Substitutions in a nanobody against a cichlid myelin-associated glycoprotein-like protein

The target is a myelin-associated glycoprotein-like protein from Pseudocrenilabrinae, and the sequence may represent just one domain.

Target: MSFVTVQSVNIMTGIMLLSLLFIPKPSTACPEYSDLFITAPTEMEALSGSCLQIPCSFSAAGPVKFDIRRAVFGVWIKNHSNVNKFPNNEISNSSGTVNIYPMKITGNLKEKNCTTLFSNLTTTYTNTYYFRIMNWPFRATAACDPLKIKIK

Starting nanobody (VHH): EVQLQASGGGFVQPGGSLRLSCAASGSGFSDYSIGWFRQAPGKEREFVSAIDSEDRDGSYYADSVKGRFTISRDNSKNTVYLQMNSLRAEDTATYYCAPFGSDRYIYSPKYWGQGTQVTVSS

The predicted pose of the binder on its target:
Amino acid sequence: MSFVTVQSVNIMTGIMLLSLLFIPKPSTACPEYSDLFITAPTEMEALSGSCLQIPCSFSAAGPVKFDIRRAVFGVWIKNHSNVNKFPNNEISNSSGTVNIYPMKITGNLKEKNCTTLFSNLTTTYTNTYYFRIMNWPFRATAACDPLKIKIK
Amino acid sequence: EVQLQASGGGFVQPGGSLRLSCAASGSGFSDYSIGWFRQAPGKEREFVSAIDSEDRDGSYYADSVKGRFTISRDNSKNTVYLQMNSLRAEDTATYYCAPFGSDRYIYSPKYWGQGTQVTVSS
Repeated sequence: MSFVTVQSVNIMTGIMLLSLLFIPKPSTACPEYSDLFITAPTEMEALSGSCLQIPCSFSAAGPVKFDIRRAVFGVWIKNHSNVNKFPNNEISNSSGTVNIYPMKITGNLKEKNCTTLFSNLTTTYTNTYYFRIMNWPFRATAACDPLKIKIK
Repeated sequence: EVQLQASGGGFVQPGGSLRLSCAASGSGFSDYSIGWFRQAPGKEREFVSAIDSEDRDGSYYADSVKGRFTISRDNSKNTVYLQMNSLRAEDTATYYCAPFGSDRYIYSPKYWGQGTQVTVSS
């Protein structure tokens, strides 16, 4: 009786500890704060010297509506999604005023298509990327949908 | 960071007018675009109007209020105003102001303070 009880307690303790290790940490920044979501690969790899096409579509939520009657611009952001805190993280936009990385949106943004061609790849472009829509008064970054790109 | 407080609501008859104020405390008011939103009981919160931080995009109005409401801002007073004219019963709601900004994820509940009640009824 006591030998079986000791083994049962140890097994239960191990199972509880393993269960606690697998509990995902809640992300309070994403579900509460994003009015933009993209559907795109979560991870992509490419070779240095090549090009990468990123299939991408988006959906908008929240009380301010996305509206194709207004001007629509797309923005790619590297590393961290908060461009005001890290303004140099905006690396390309569809208006052409920022063109630091050769990421060109080839999709029609008014059809919610953000498909992008990333050209002339170098290993320095290995990073996490975020997509943002500017459609005043709708403005949002898809902070819950990072895209990780590795260039080898 | 910026905290916003809406005020100026009240009871008014149809066709009347009210002016709401959205006063900011904390830092960085001039960096934020500000939006007005409203919520009637049992309904989703809806967008009313917004004003850009740098006047690049100017003012925008939901179709339901365009021509009747005017948004303005006074950065020297850290305040945004919503002048509401020709009020209708369907304008009855709690009105909230919230920051729009490139450094904030809009619609976060922690930036939406208490609202101000507007009641339009005969």

The site includes a hydrophobic loop patch (Pro63, Val64, Trp136, Pro137), along with Tyr33, Asp35, Arg70, Asn84 and Arg139. The starting nanobody covers the patch with framework residues Phe37, Phe47 and Tyr60, helped by all three CDRs. Numbering runs sequentially along each chain, not by an antibody scheme. All structures and effects here are computed predictions, and real binding may differ.

Each mutant is built on the best design so far, called the reference, which is initially the starting nanobody. Substitutions are always in the binder.

1. D52N and D103E. Asp52 in CDR2 lies against target Trp136 and forms a salt bridge with Arg139, while Asp103 in CDR3 grazes target Asn82 and Asn84. Predicted affinity is much lower. Asn52 keeps the tryptophan contact without the bridge, and Glu103 hydrogen bonds to Asn82. Losing the charge pair probably outweighs that new bond.

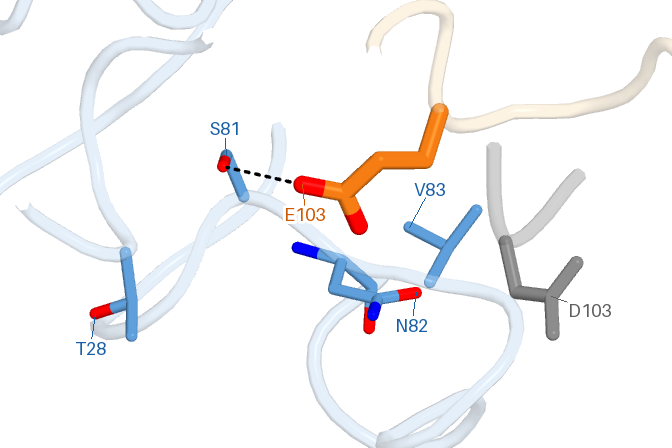
D103E near target Ser81, Asn82 and Val83, with the old side chain gray, the new one orange and target residues blue. Each close-up shows one of several predicted models, with close polar atoms joined by dashes; the text follows the consensus of the predictions, so the two can differ.

2. S102T and K110N, both in CDR3. Ser102 hydrogen bonds to target Asn84, and Lys110 has no lasting contact. The pair is predicted to be tolerated, with no clear change, so the reference stays. Thr102 only brushes target Asn84 and Arg132, and Asn110 remains unengaged, suggesting that the serine's bond is dispensable.

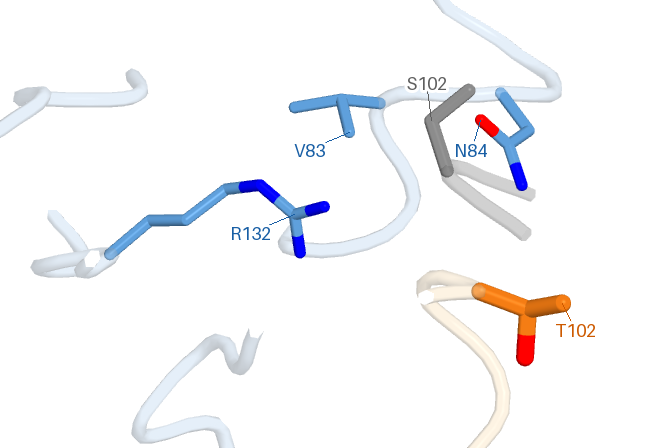
S102T beside target Val83, Asn84 and Arg132.

3. D52W and G101R. Asp52 pairs with target Arg139, and Gly101 in CDR3 lightly touches target Asn84. This mutant is a far poorer predicted binder. It cannot be placed reliably, so its contacts are unknown. Removing an acid and adding bulk and positive charge near a target arginine could all contribute.

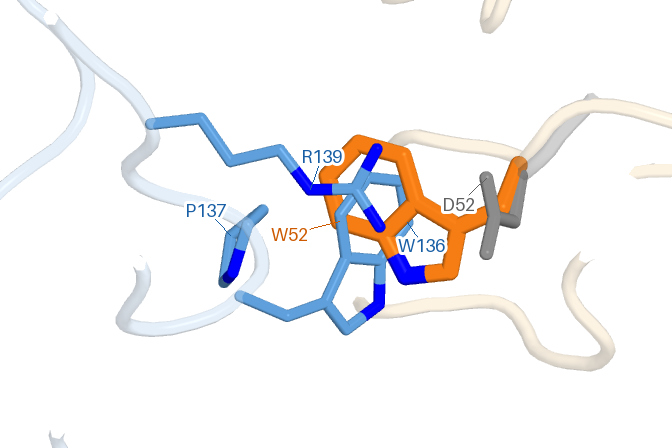
D52W overlaid on the reference pose, with target Trp136, Pro137 and Arg139.

4. G58T and K110P. Gly58 in CDR2 skims target Trp136, while Lys110 has no steady partner. The combination is predicted to be damaging. Neither new residue gains a contact, and neighbouring Asp57 loses both its packing against Trp136 and its salt bridge to target Arg139. Glycine may permit a loop shape that threonine disfavors, although the proline could also matter.

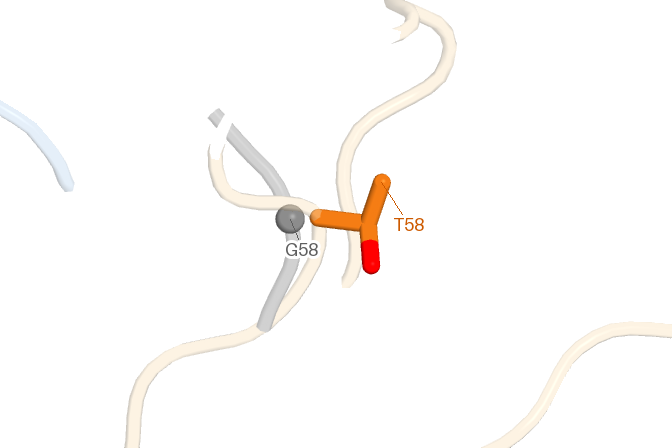
G58T, with no target residue close enough to draw.

5. G58S and S102A. Gly58 sits at the edge of target Trp136, and Ser102 bonds to target Asn84. Predicted affinity is lower. Ala102 cannot keep that bond, though the Gly101 backbone gains one to target Arg132. Binder Asp57 loses the same contacts as in the previous mutant, which suggests that even a small side chain at 58 disturbs CDR2.

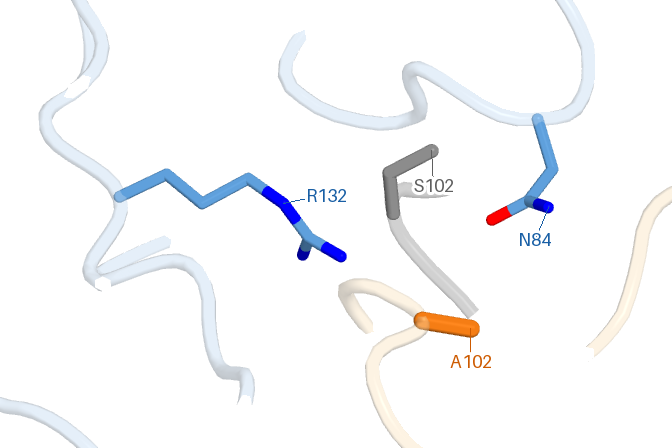
S102A with target Asn84 and Arg132.

6. D57E and Y105S. Asp57 contacts target Trp136 and Arg139, while Tyr105 in CDR3 hardly reaches target Asn82. The result is a better predicted binder and becomes the reference. The pose shifts, with Ser105 settling against target Tyr33 and Ser34 and hydrogen bonding to Asp35. Glu57 keeps Trp136 but lacks the salt bridge. A small polar residue plausibly lets CDR3 fit this surface, though neither substitution is tested alone.

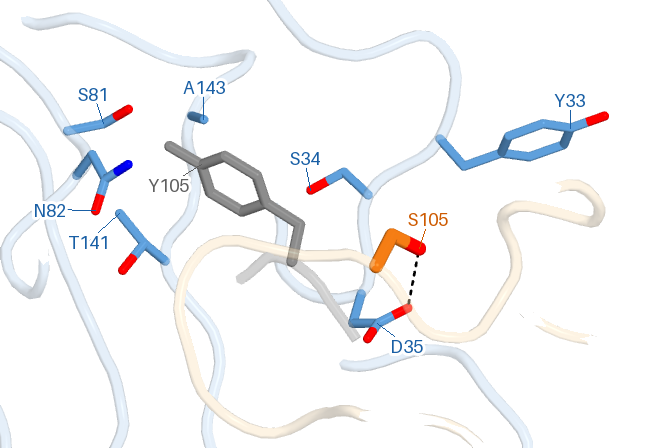
Y105S among target residues including Tyr33, Ser34, Asp35 and Asn82.

7. D52T and S105H. Asp52 still bridges to target Arg139, and Ser105 rests on target Tyr33 and Ser34 while bonding to Asp35. Together these are predicted to be severely damaging. No dependable pose emerges. Threonine lacks the charge for the bridge, and histidine may be too large for the serine's place.

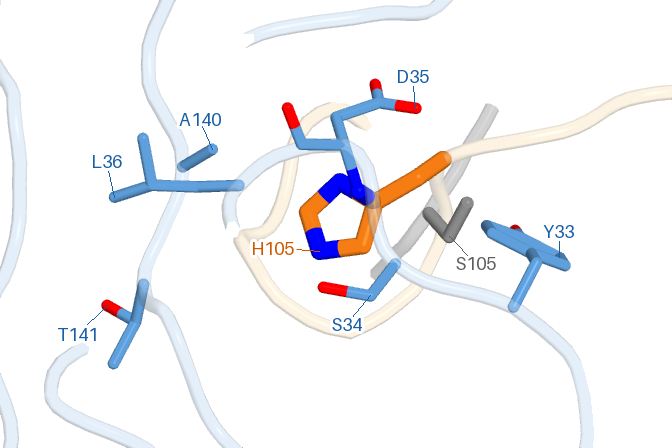
S105H near target Tyr33, Ser34, Asp35 and Thr141.

8. S59Y and S105T. Ser59 in CDR2 grazes target Trp136, and Ser105 hydrogen bonds to target Asp35. Predicted affinity is far lower. Tyr59 gains a backbone hydrogen bond with Trp136, but Thr105 retains only glancing contacts and binder Tyr60 leaves target Arg70. Threonine's branch may spoil a close fit, or the new tyrosine may displace its neighbour.

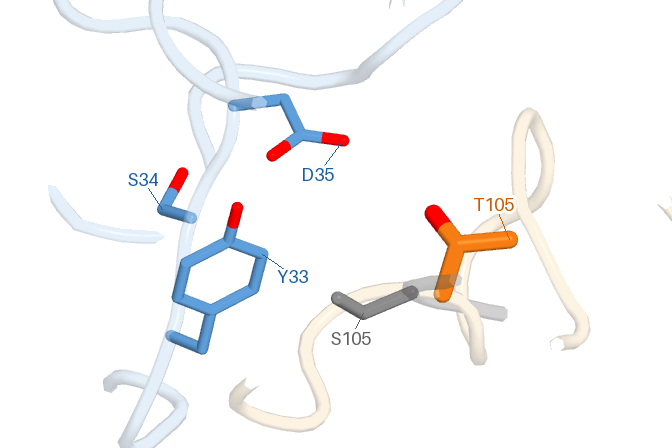
S105T beside target Tyr33, Ser34 and Asp35.

9. I51V and E57W, both in CDR2. Ile51 is marginally in contact with target Trp136, and Glu57 lies against it. The mutant is a poorer predicted binder. Trp57 adds packing with target Phe73, and binder Asp103 bonds to the backbone of target Asn82. These added contacts do not explain the decline.

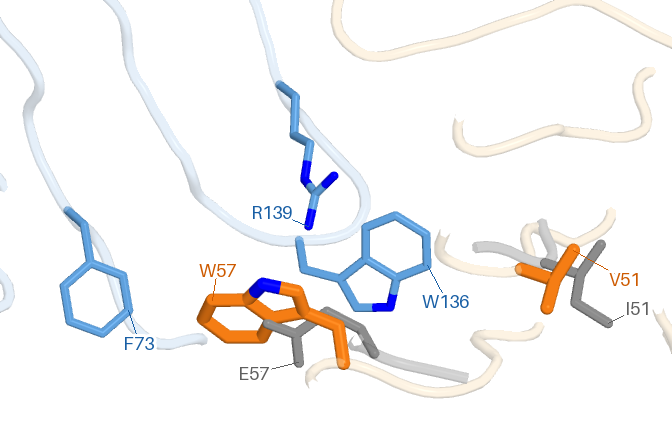
E57W and I51V with target Phe73, Trp136 and Arg139.

10. A50K and R104G. Ala50 in CDR2 sits against target Trp136, and Arg104 in CDR3 just reaches target Asp35. This pair is predicted to be highly damaging, and the binding geometry becomes uncertain. A long, charged lysine probably fits badly where a methyl group meets the tryptophan, while glycine could loosen CDR3.

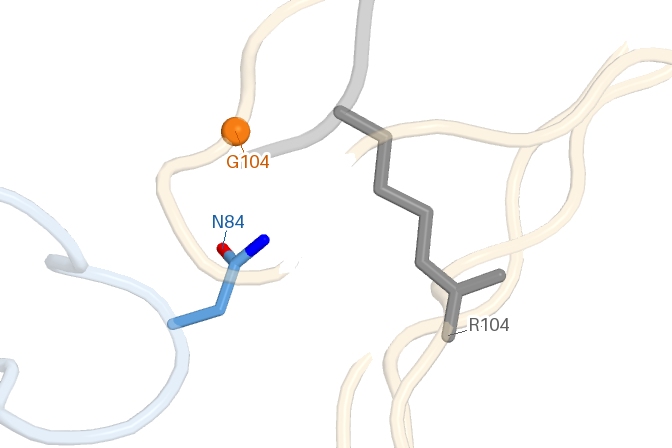
R104G with target Asn84.

11. D52L and F100I. Asp52 holds the bridge to target Arg139, and Phe100 in CDR3 covers target Val64, Trp136 and Pro137. Predicted affinity is much lower, with no trustworthy pose to inspect. Every mutant replacing Asp52 has now fared very badly. Each carries a second substitution, but the lost carboxylate is the likeliest common cause.

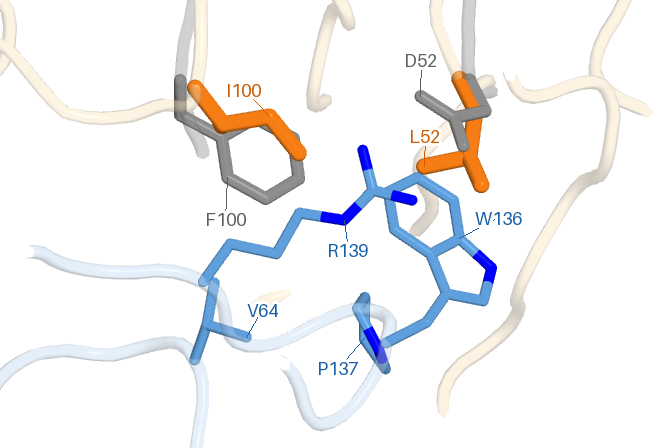
D52L and F100I overlaid on the reference pose, with target Val64, Trp136, Pro137 and Arg139.

12. F100I and Y107D. Phe100 lies on the hydrophobic patch. In the current pose, Tyr107 in CDR3 contacts target Tyr33 and Ala61 through Pro63, bonding to the Gly62 backbone. The pair is predicted to be advantageous, and both substitutions carry forward. Ile100 only skims the patch and Asp107 only skims Tyr33, so the contacts do not account for the gain. The result does point to D52L as the main problem in the previous mutant.

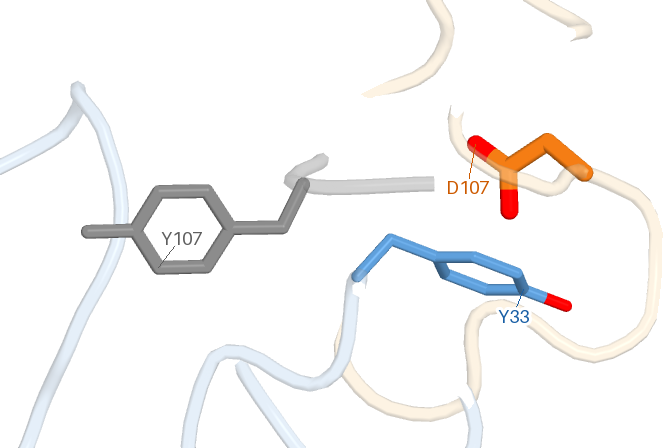
Y107D next to target Tyr33.

13. E57W and S102D. Glu57 leans on target Trp136, and Ser102 now grazes target Thr141. Predicted affinity is lower. Trp57 again reaches target Phe73, and Asp102 hydrogen bonds to target Asn84. Both mutants containing Trp57 lose ground despite extra contacts, so an acidic residue may suit this position better than a large aromatic.

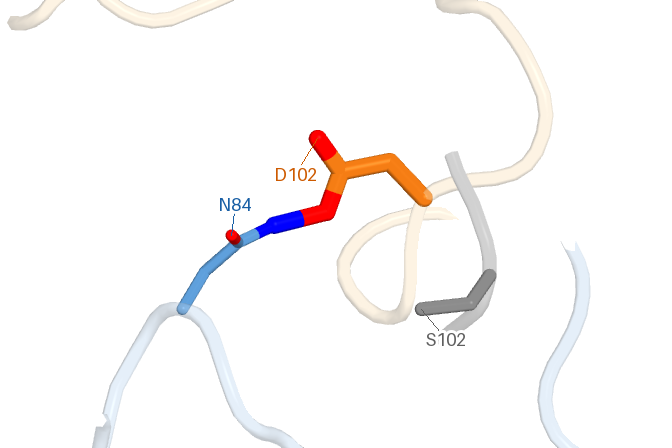
S102D beside target Asn84.

14. S33A and I106R. Binder Ser33 in CDR1 touches target Trp136 and hydrogen bonds to Arg139, while Ile106 in CDR3 has no stable contact. This is a better predicted binder and the new reference. Ala33 keeps the tryptophan contact, and Arg106 lies against target Pro63 and forms a salt bridge with Asp35. Binder Ile100 now meets target Arg139, and Asp107 presses against target Glu32 despite their like charges. The new bridge is a plausible reason for the gain, although S33A may share the credit.

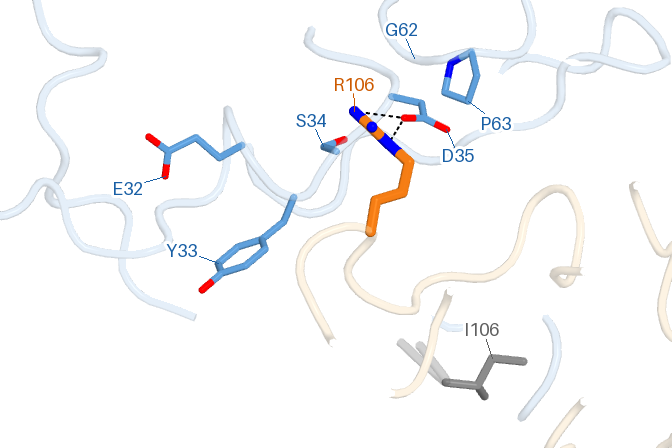
I106R near target Glu32, Tyr33, Asp35 and Pro63.

15. G101L and S105R. The Gly101 backbone bonds to target Arg132, and Ser105 rests on target Tyr33. The substitutions are predicted to be damaging. Leu101 loses the backbone bond, and Arg105 finds no steady partner. Binder Tyr32 leaves target Asn84, while binder Trp112 picks up target Pro63. Larger side chains probably keep CDR3 from seating as before.

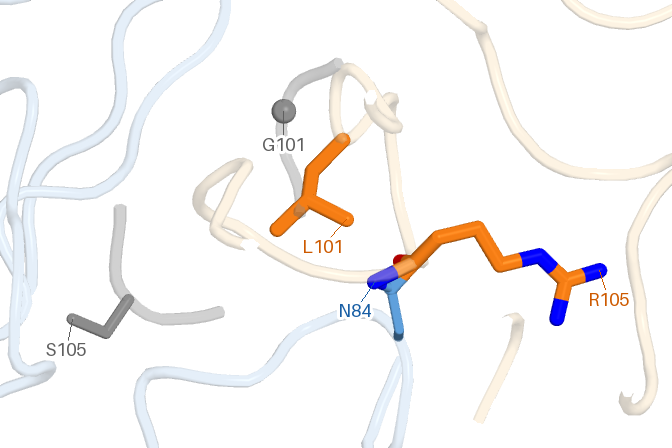
S105R and G101L with target Asn84.

16. R56V and G101L. Arg56 in CDR2 sits near the like-charged target Arg139, and Gly101 bonds to target Arg132. Predicted affinity is lower. Val56 removes the apparent repulsion, but the backbone bond at 101 and the Tyr32 contact disappear again. Binder Ile100 also leaves Arg139, and Asp103 loses a hydrogen bond to target Ser81. The repeated losses implicate Leu101, leaving the effect of Val56 unresolved.

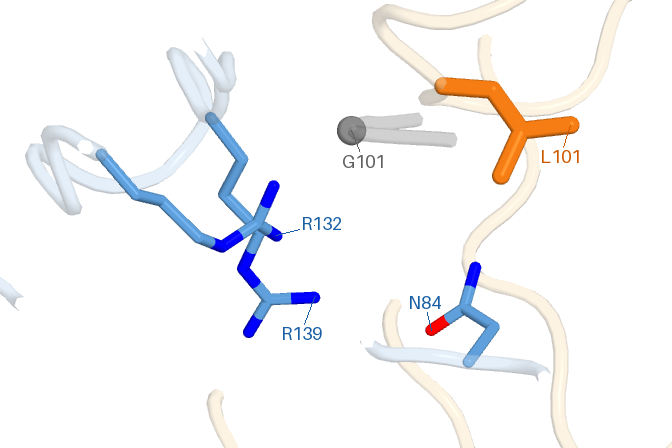
G101L among target Asn84, Arg132 and Arg139.

17. G58F and R106N. Gly58 borders target Trp136, and Arg106 pairs with target Asp35. The mutant is a much poorer predicted binder. Asn106 touches target Tyr33 but forms no salt bridge, and Phe58 gains nothing. Binder Glu57 comes off Trp136, and Ile100 comes off target Arg139. The likely cost is a lost charge pair combined with another disturbance of CDR2.

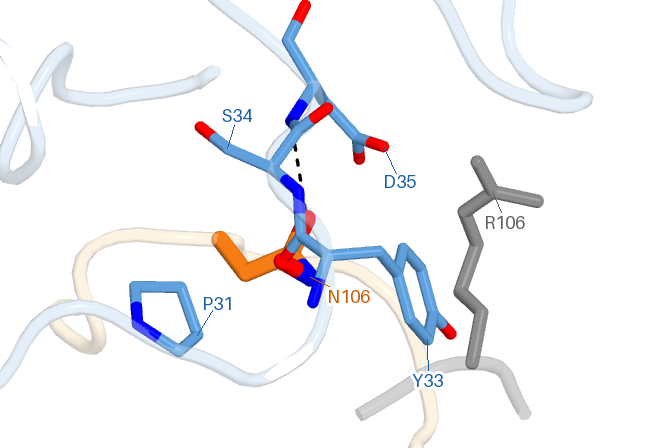
R106N near target Pro31, Tyr33, Ser34 and Asp35.

The best design overall is mutant 14, which carries S33A, D57E, F100I, Y105S, I106R and Y107D. Its predicted affinity is far higher than the starting nanobody's, and its interface is modelled with confidence.

Final sequence: EVQLQASGGGFVQPGGSLRLSCAASGSGFSDYAIGWFRQAPGKEREFVSAIDSEDREGSYYADSVKGRFTISRDNSKNTVYLQMNSLRAEDTATYYCAPIGSDRSRDSPKYWGQGTQVTVSS

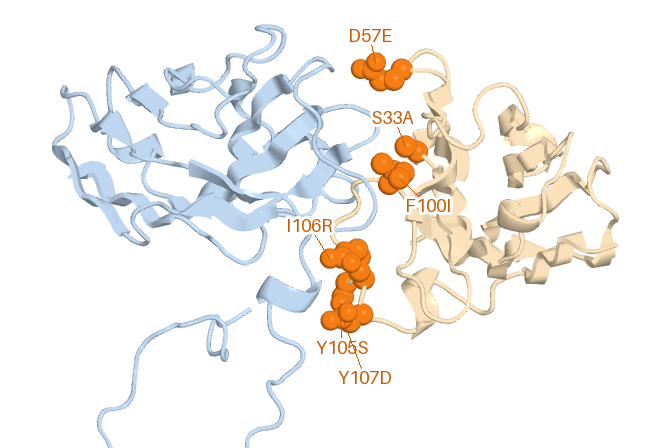
The final complex, with the target pale blue, the binder pale orange and side chains that differ from the start as orange spheres.

For this target, the predictions favor a covered hydrophobic patch flanked by complementary charges. Binder Phe37, Phe47 and Tyr60, never varied here, supply the aromatic surface, while small residues at 33 and 50 and an acidic one at 57 lie against target Trp136. Asp52 opposite target Arg139 is the best supported charge pair, followed by Arg106 opposite target Asp35. The predictions also favor glycine at 58 and 101, apparently for backbone fit, and serine at 105 against target Tyr33. Positions 100 and 107 need not be aromatic.

Avoid neutralizing Asp52 or Arg106, putting lysine at 50 or tryptophan at 57, and enlarging 58, 101 or 105. Since all substitutions come in pairs, these preferences are inferences, firmest where different mutants agree.